A minibinder and its variants against a DUF1801 protein

The starting design is an 80-residue minibinder set against a DUF1801 domain-containing protein from Alphaproteobacteria.

Target sequence: MSELEPIFAALRPLFERHARSCVVTADSPTAYYLGTHEVRAKDGYRTSFGGVEIKKNYVSAHVIPVYVHPDMLAPLSAALVKRMQGKSCFNFAKVDAPLFAELGALIDAGAARFRADGRLSP

Starting binder sequence: GDFDEDEFSLADKAAFALQEAFIGMLFADLSRSEIVKGIKDIARNELGLSEEELEELLDDPDSFEPVFAQEIKAFLKADQ

Here is the predicted structure of the unmutated complex.
């Protein structure tokens, strides 16, 4: 949807700036995803860092570090928490620059936590 | 907020549940067979989906994120 493209365009950079520490696993006009450097010995599967994708009625951002480290949710504003679906996904139907800045800070903190875990490149 | 659960279709809710469970089981370091069993158990026992309905959901890009759908399908196929 044309209304959703501005949201995607605003959210994608919040993940792109972590690409150097990750592996880009999807990069299209509608989806941008990053994997970690952790590949499971059991099956060779690369775990996800997260990403952003245009859905039918909203843009969905997955911030996988908050699923692994749910204490990261404690300082979030009520407005950002209200956008959550499940434990790691944030859904948006309009551009909201202050809220996106908060999400960006969360993504940065997530990268720091995954780096400390040994899942990302220094 | 912007999104109440009543605004999501049953298919959207089922897809979110399976994607979140998949992610969680991967990070809990479960084996491939444990993950396959977990996905099938959630689909049947919590979401009420037959195997055919699960396959249809995984093929629905409006509900299931294609990146995760492809990965789950690969896990399910490898267990066969």
């Amino acid at each position: 949807m044309s209304e959703l493209e501005p949201i995607f365009a605003a959210l994608r950079p919040l993940f792109e700036r972590h690409a150097r520490s990750c592996v880009v696993t999807a990069d299209s006009p509608t989806a941008y995803y990053l994997g970690t450097h952790e590949v499971r010995a059991k099956d060779g599967y690369r775990t996800s860092f997260g990403g952003v994708e245009i859905k039918k009625n909203y843009v969905s951002a997955h911030v996988i570090p908050v699923y692994v480290h749910p204490d990261m949710l404690a300082p979030l504003s009520a407005a950002l928490v209200k956008r959550m679906q499940g434990k790691s996904c944030f859904n948006f139907a309009k551009v909201d620059a202050p809220l996106f800045a908060e999400l960006g800070a969360l993504i940065d903190a997530g990268a720091a936590r995954f780096r400390a875990d040994g899942r990302l490149s220094p | 907020g912007d999104f109440d659960e009543d605004e999501f279709s049953l298919a959207d809710k089922a897809a979110f549940a399976l994607q979140e469970a998949f992610i969680g089981m991967l990070f809990a370091d479960l084996s491939r067979s444990e993950i396959v069993k977990g996905i099938k158990d959630i689909a049947r026992n919590e979401l009420g989906l037959s195997e055919e309905e699960l396959e249809e959901l995984l093929d629905d890009p409006d509900s299931f994120e294609p990146v995760f759908a492809q990965e789950i399908k690969a896990f399910l196929k490898a267990d066969q």

The binder's first helix lays Ile23 and Phe27 against a largely hydrophobic target patch that includes Ile64, Tyr67, Val68 and Phe114. Its fourth helix meets target Tyr33 and Tyr45, while its loops reach target Lys42, Lys55, Tyr58 and Arg83. All structures and binding changes described here are computational predictions, not observations. Each step mutates the binder's parent sequence, meaning the best design so far, and is compared with it.

1. What does changing glutamate 65 to aspartate do? It is predicted to leave stability about the same, so the parent sequence stays. The shorter loop side chain trades a hydrogen bond to target Tyr33 for a salt bridge with target Lys55, and these may cancel. Its negative charge remains near target Glu53.

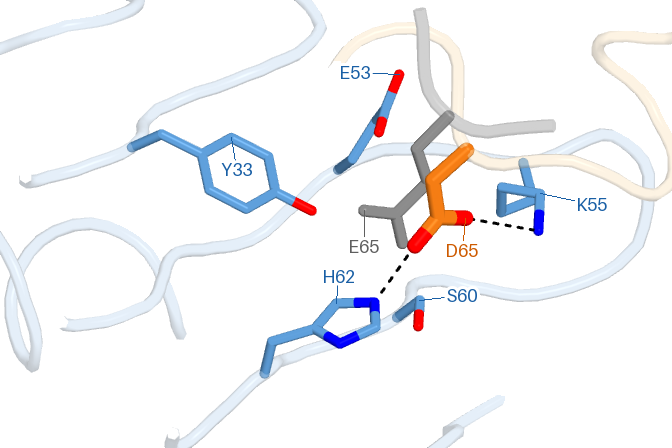
Glutamate 65 to aspartate, with the old side chain gray, the new one orange, and target residues including Tyr33, Glu53 and Lys55 blue. Throughout, dashed lines are the polar contacts of just the one model drawn; the text follows the consensus of the predictions, so the two can differ.

2. How does phenylalanine 8 to tyrosine fare? The mutation is predicted to stabilize the complex and is carried forward. This loop ring still lies against target Tyr58 and Gln85, and now hydrogen-bonds to target Asn91. The added hydroxyl probably helps by reaching a polar partner without sacrificing aromatic contact.

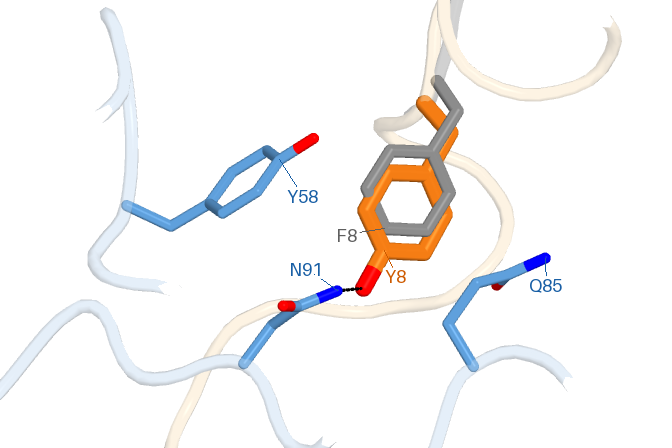
Phenylalanine 8 to tyrosine, beside target Tyr58, Gln85 and Asn91.

3. What follows from leucine 26 to aspartate? A large destabilization is predicted, and leucine stays. From the first helix, leucine rests against target Arg40 and Tyr45. The variant cannot be placed reliably, so its contacts are unknown, but replacing hydrophobic surface with a charge is a plausible cause.

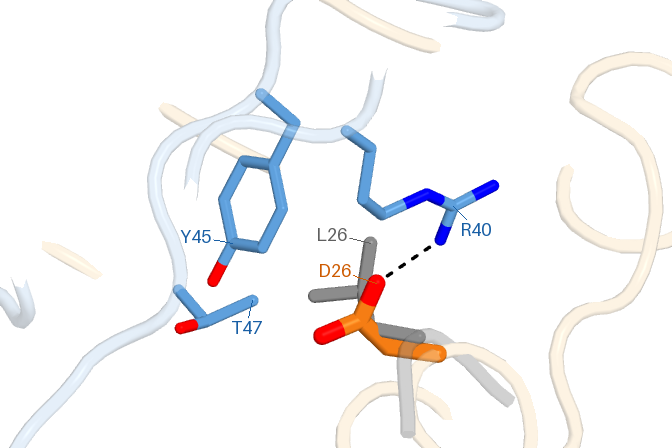
Leucine 26 to aspartate, with target Arg40, Tyr45 and Thr47.

4. What if aspartate 2 to tryptophan accompanies leucine 26 to methionine? Predicted stability hardly moves, and neither is kept. Binder Asp2 contacts target Ala93 and Lys94, whereas tryptophan only grazes target Arg83 and Lys94. Methionine reproduces leucine's contacts, suggesting that another aliphatic side chain is acceptable there.

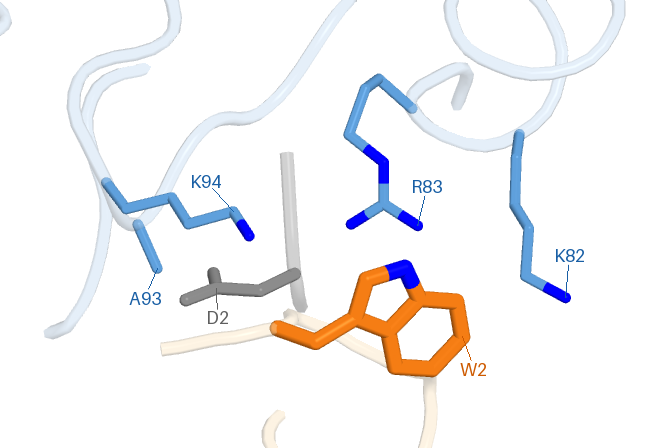
Aspartate 2 to tryptophan, near target Arg83, Ala93 and Lys94.

5. Does glutamate 20 to aspartate matter? It is predicted to stabilize the complex and joins the parent sequence. Both acids touch target Tyr67, Gly86 and Lys87 and hydrogen-bond to the Lys87 backbone. With aspartate, the binder's backbone also bonds to Tyr67, perhaps because the shorter side chain lets the first helix settle closer.

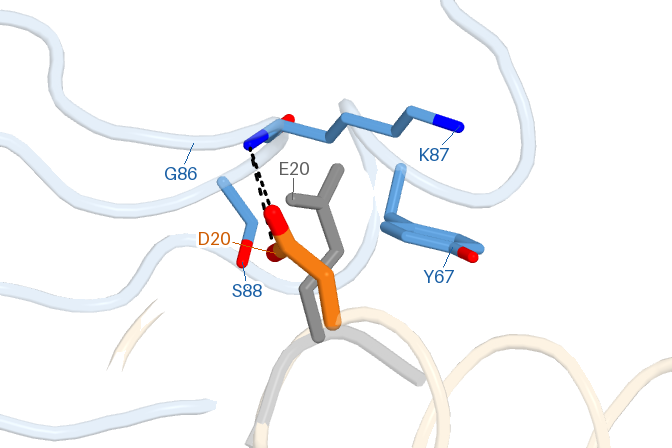
Glutamate 20 to aspartate, beside target Tyr67, Gly86 and Lys87.

6. What is the effect of leucine 26 to isoleucine? The complex is predicted to be more stable, so isoleucine is kept. Contacts with target Arg40 and Tyr45 persist and do not explain the gain. Nearby, binder Asp29 adds a backbone hydrogen bond to target Lys42, which may contribute.

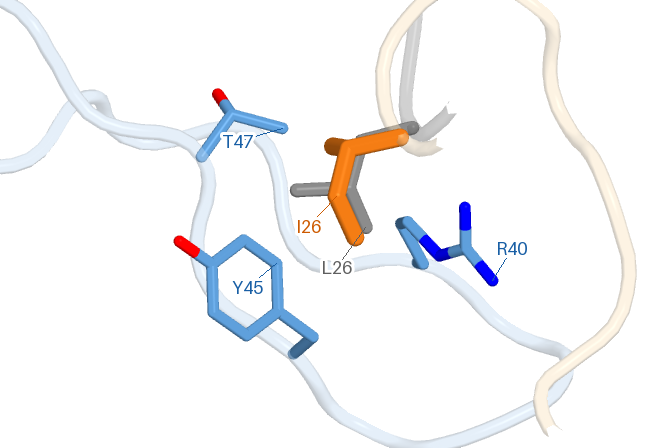
Leucine 26 to isoleucine, with target Arg40, Tyr45 and Thr47.

7. How does the complex respond to aspartate 20 to proline? It is predicted to be destabilized, and aspartate remains. Proline preserves the backbone bond to target Tyr67 but loses contact with target Gly86 and the bond to the Lys87 backbone. It has no polar side chain and may also strain the helix.

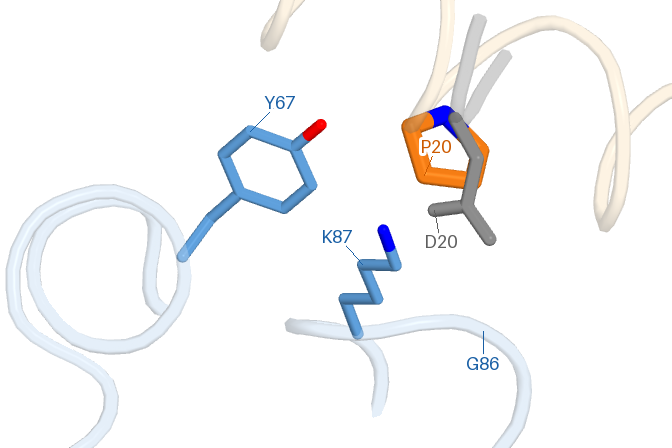
Aspartate 20 to proline, near target Tyr67, Gly86 and Lys87.

8. What comes of phenylalanine 16 to histidine? The prediction is essentially neutral, and the parent sequence stands. This first-helix position gives up target Tyr58, but gains a hydrogen bond to target Gln85 and contact with Cys89. New polar interactions, including salt bridges elsewhere, may offset the lost aromatic contact.

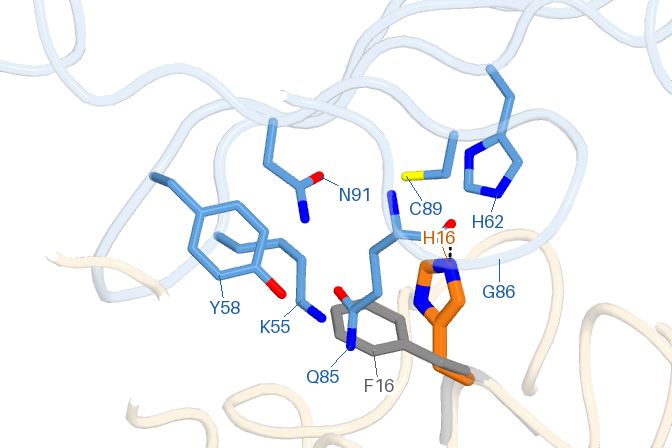
Phenylalanine 16 to histidine, among target residues including Tyr58, Gln85 and Cys89.

9. What happens with tyrosine 8 to serine plus arginine 32 to tyrosine? Together they are predicted to destabilize the complex, and both are dropped. Serine hydrogen-bonds to target Gln85 but loses the ring's contacts and the bond to target Asn91. In the second helix, binder Tyr32 leans on target Asp43, whose backbone arginine had bonded. Either mutation could be responsible.

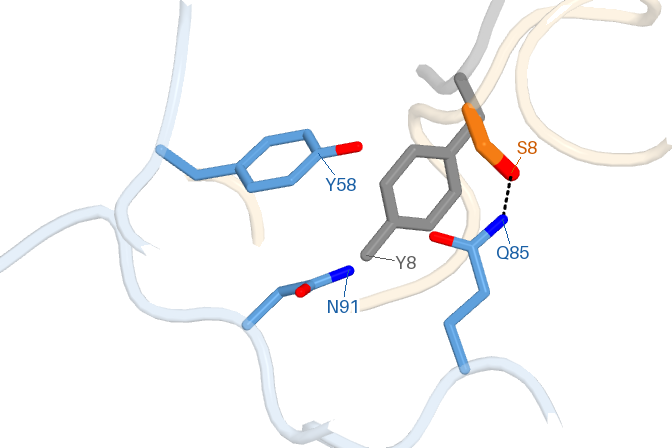
Tyrosine 8 to serine, with target Tyr58, Gln85 and Asn91.

10. Does glutamate 65 to phenylalanine shift the balance? No appreciable change is predicted, so glutamate stays. Hydrogen bonds to target Tyr33, Ser60 and His62 give way to ring contacts with those residues and Cys89. Added packing and relief from repulsion by target Glu53 may compensate for the lost bonds.

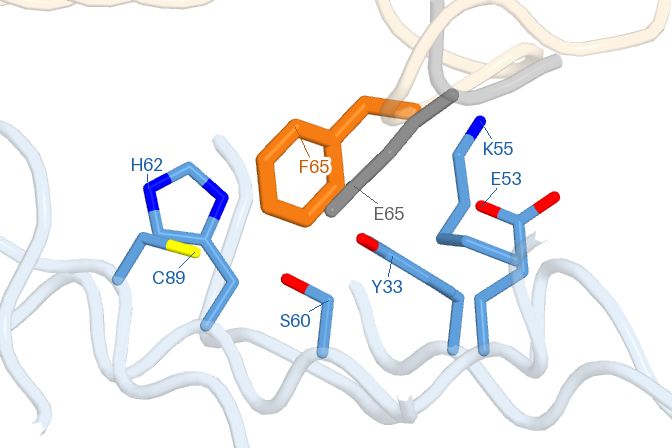
Glutamate 65 to phenylalanine, near target Tyr33, Ser60, His62 and Cys89.

11. How do arginine 32 to proline and glutamate 65 to aspartate fare together? The pair is predicted to stabilize the complex, and both are adopted. Proline touches target Asp43 in place of arginine's hydrogen bond, while aspartate gains a salt bridge with target Lys55 and loses the bond to Ser60. Aspartate alone is neutral in step 1, which hints at a role for proline, though the parent sequence differs.

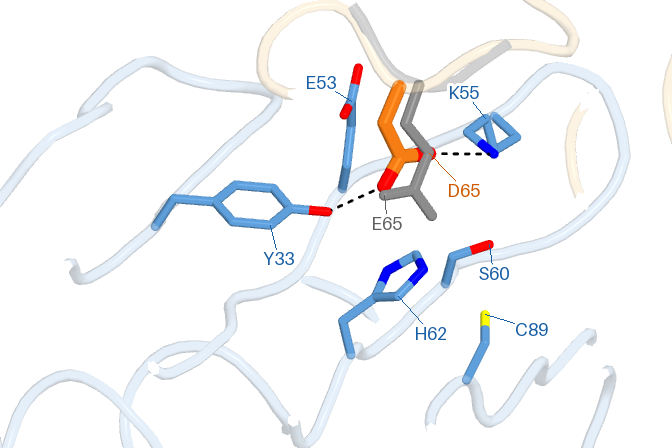
Glutamate 65 to aspartate, beside target Tyr33, Glu53, Lys55 and His62.

12. What does phenylalanine 68 to arginine do? Stability is predicted to hold roughly level, and the mutation is not kept. The fourth-helix ring lies against target Tyr33 and His62, whereas arginine only brushes target Tyr33, Tyr45 and Ser48. Those ring contacts therefore seem dispensable.

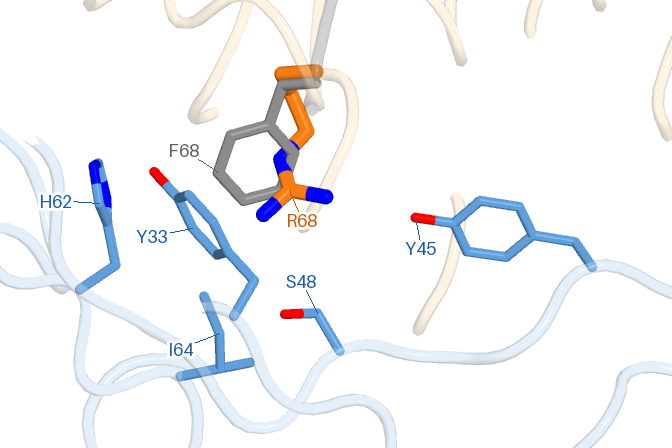
Phenylalanine 68 to arginine, with target Tyr33, Tyr45, Ser48 and His62.

13. What results from aspartate 20 to tyrosine? It is predicted to destabilize the complex greatly and is discarded. Tyrosine touches target Tyr67 and Lys87 and hydrogen-bonds to the latter, but the bonds involving backbone atoms and the contact with target Gly86 disappear. The ring is probably too bulky for a close approach to this loop.

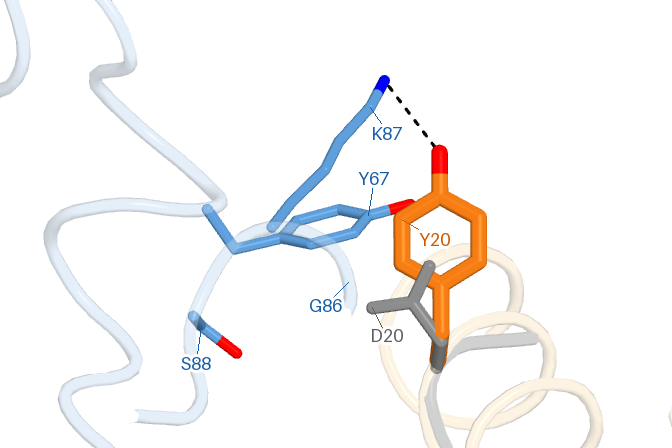
Aspartate 20 to tyrosine, beside target Tyr67, Gly86 and Lys87.

14. Does serine 31 to aspartate make a difference? Little or none is predicted, and serine remains. This loop serine scarcely reaches target Arg40 and Lys42, while aspartate forms a salt bridge with Lys42. Such pairs often yield little, because both charges already interact well with water.

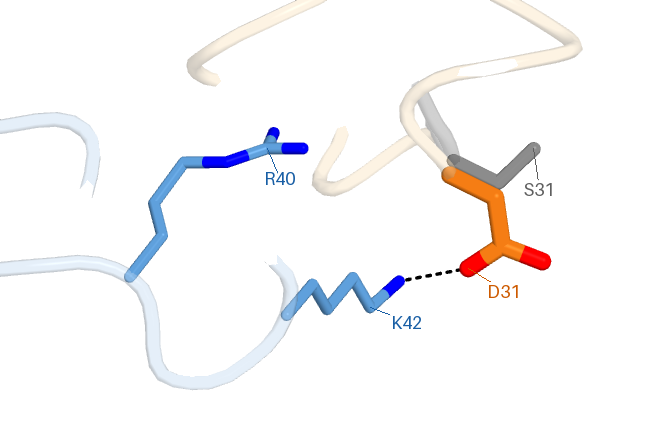
Serine 31 to aspartate, near target Arg40 and Lys42.

15. What if aspartate 20 to leucine is paired with isoleucine 26 to phenylalanine? Strong destabilization is predicted, so neither carries forward. Leucine loses aspartate's hydrogen bonds with target Tyr67 and Lys87. Phenylalanine adds contact with target Thr47, but binder Phe22 and Ile23 lose target Tyr45 and Ile64, respectively. The helix may be displaced, though the mutations' effects cannot be separated.

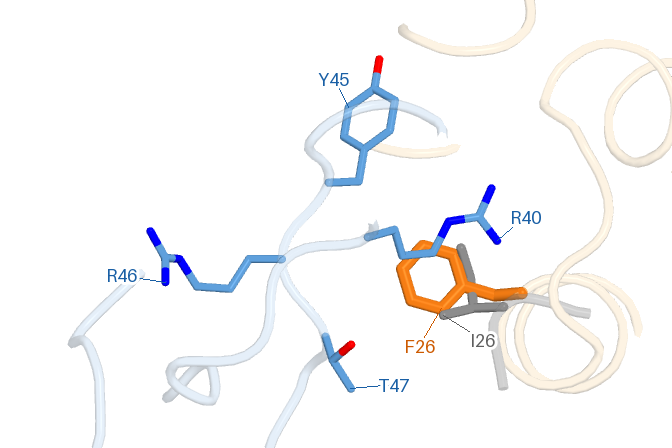
Isoleucine 26 to phenylalanine, with target Arg40, Tyr45 and Thr47.

16. How does glutamate 71 to arginine turn out? The complex is predicted to be about as stable as before, leaving the parent sequence unchanged. Arginine loses the hydrogen bond to target Tyr45 but still lies against it, suggesting that this fourth-helix position tolerates either charge.

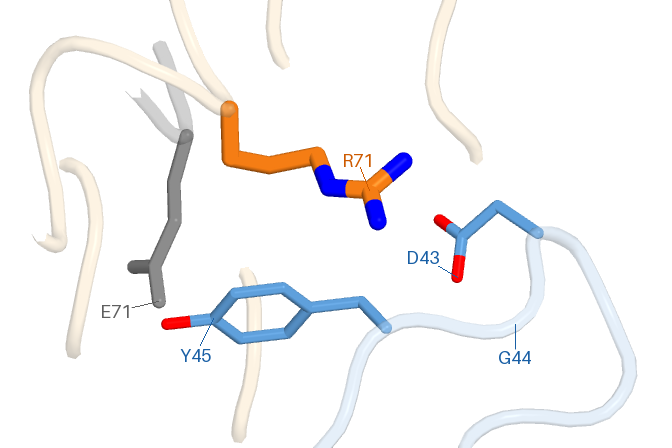
Glutamate 71 to arginine, near target Asp43, Gly44 and Tyr45.

17. What do aspartate 65 to threonine and phenylalanine 75 to methionine do jointly? They are predicted to stabilize the complex, and both are kept. Threonine forfeits the salt bridge with target Lys55 and bonds to Tyr33 and His62, but hydrogen-bonds to target Glu53. Methionine only skims target Arg40 and Asp43, where phenylalanine lay against Asp43 and Tyr45. Removing the like charge beside Glu53 may help, but neither mutation is tested alone.

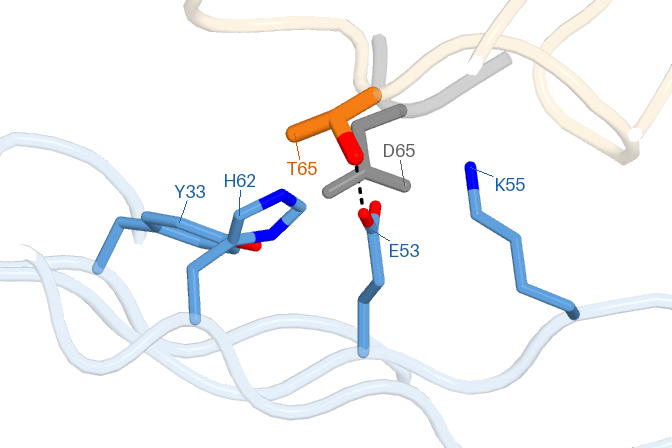
Aspartate 65 to threonine, beside target Tyr33, Glu53, Lys55 and His62.

18. What is the effect of serine 63 to tyrosine? It is predicted to leave stability much the same and is not adopted. Serine hardly meets target Lys55, whereas tyrosine bonds to it through the backbone and touches target Lys56. Binder Pro61 loses its own backbone bond to Lys55, so the loop may merely exchange contacts.

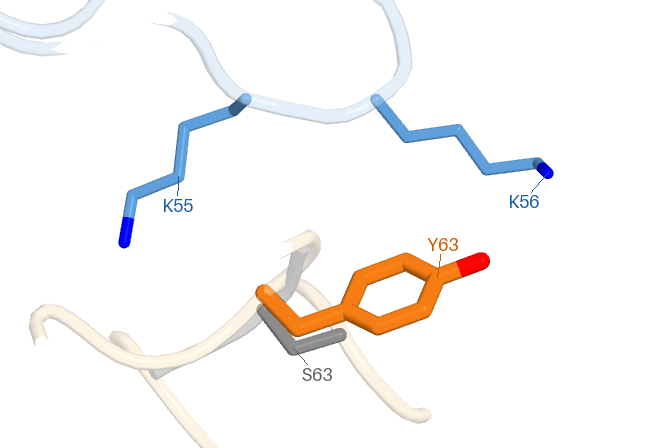
Serine 63 to tyrosine, with target Lys55 and Lys56.

The best design comes from step 17 and is predicted to form a far more stable complex than the starting design.

Final binder sequence: GDFDEDEYSLADKAAFALQDAFIGMIFADLSPSEIVKGIKDIARNELGLSEEELEELLDDPDSFTPVFAQEIKAMLKADQ

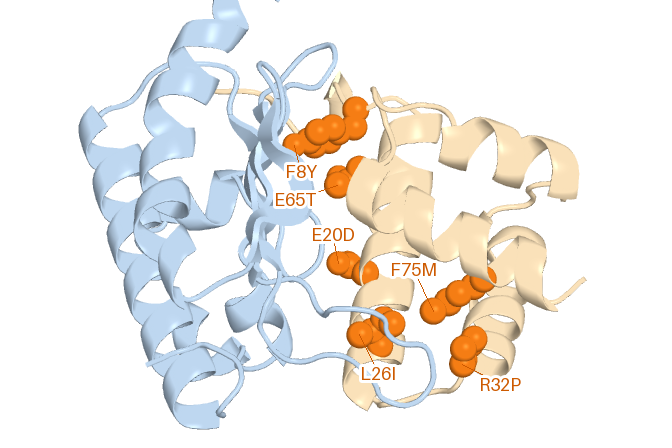
The whole final complex, with the target pale blue, the binder pale orange, and side chains that differ from the start as orange spheres.

The retained mutations give the binder Tyr8, Asp20, Ile26, Pro32, Thr65 and Met75. Its first helix appears to carry the interface. There the predictions favor a short acid at position 20, bonding to the backbone of target Lys87, and an aliphatic residue at 26, preferably isoleucine, against target Arg40 and Tyr45. Binder Ile23 and Phe27 cover the hydrophobic patch, although no step tests them.

Beyond that helix, the predictions favor tyrosine at binder position 8, offering a ring to target Tyr58 and a hydroxyl to target Asn91. Binder Pro32, Thr65 and Met75 are favored only as members of paired mutations, and the substitutions tried at 16, 31, 63, 68 and 71 matter little. The predictions argue against proline or bulky residues at 20, against aspartate at 26, and against assuming that an added salt bridge will stabilize the complex.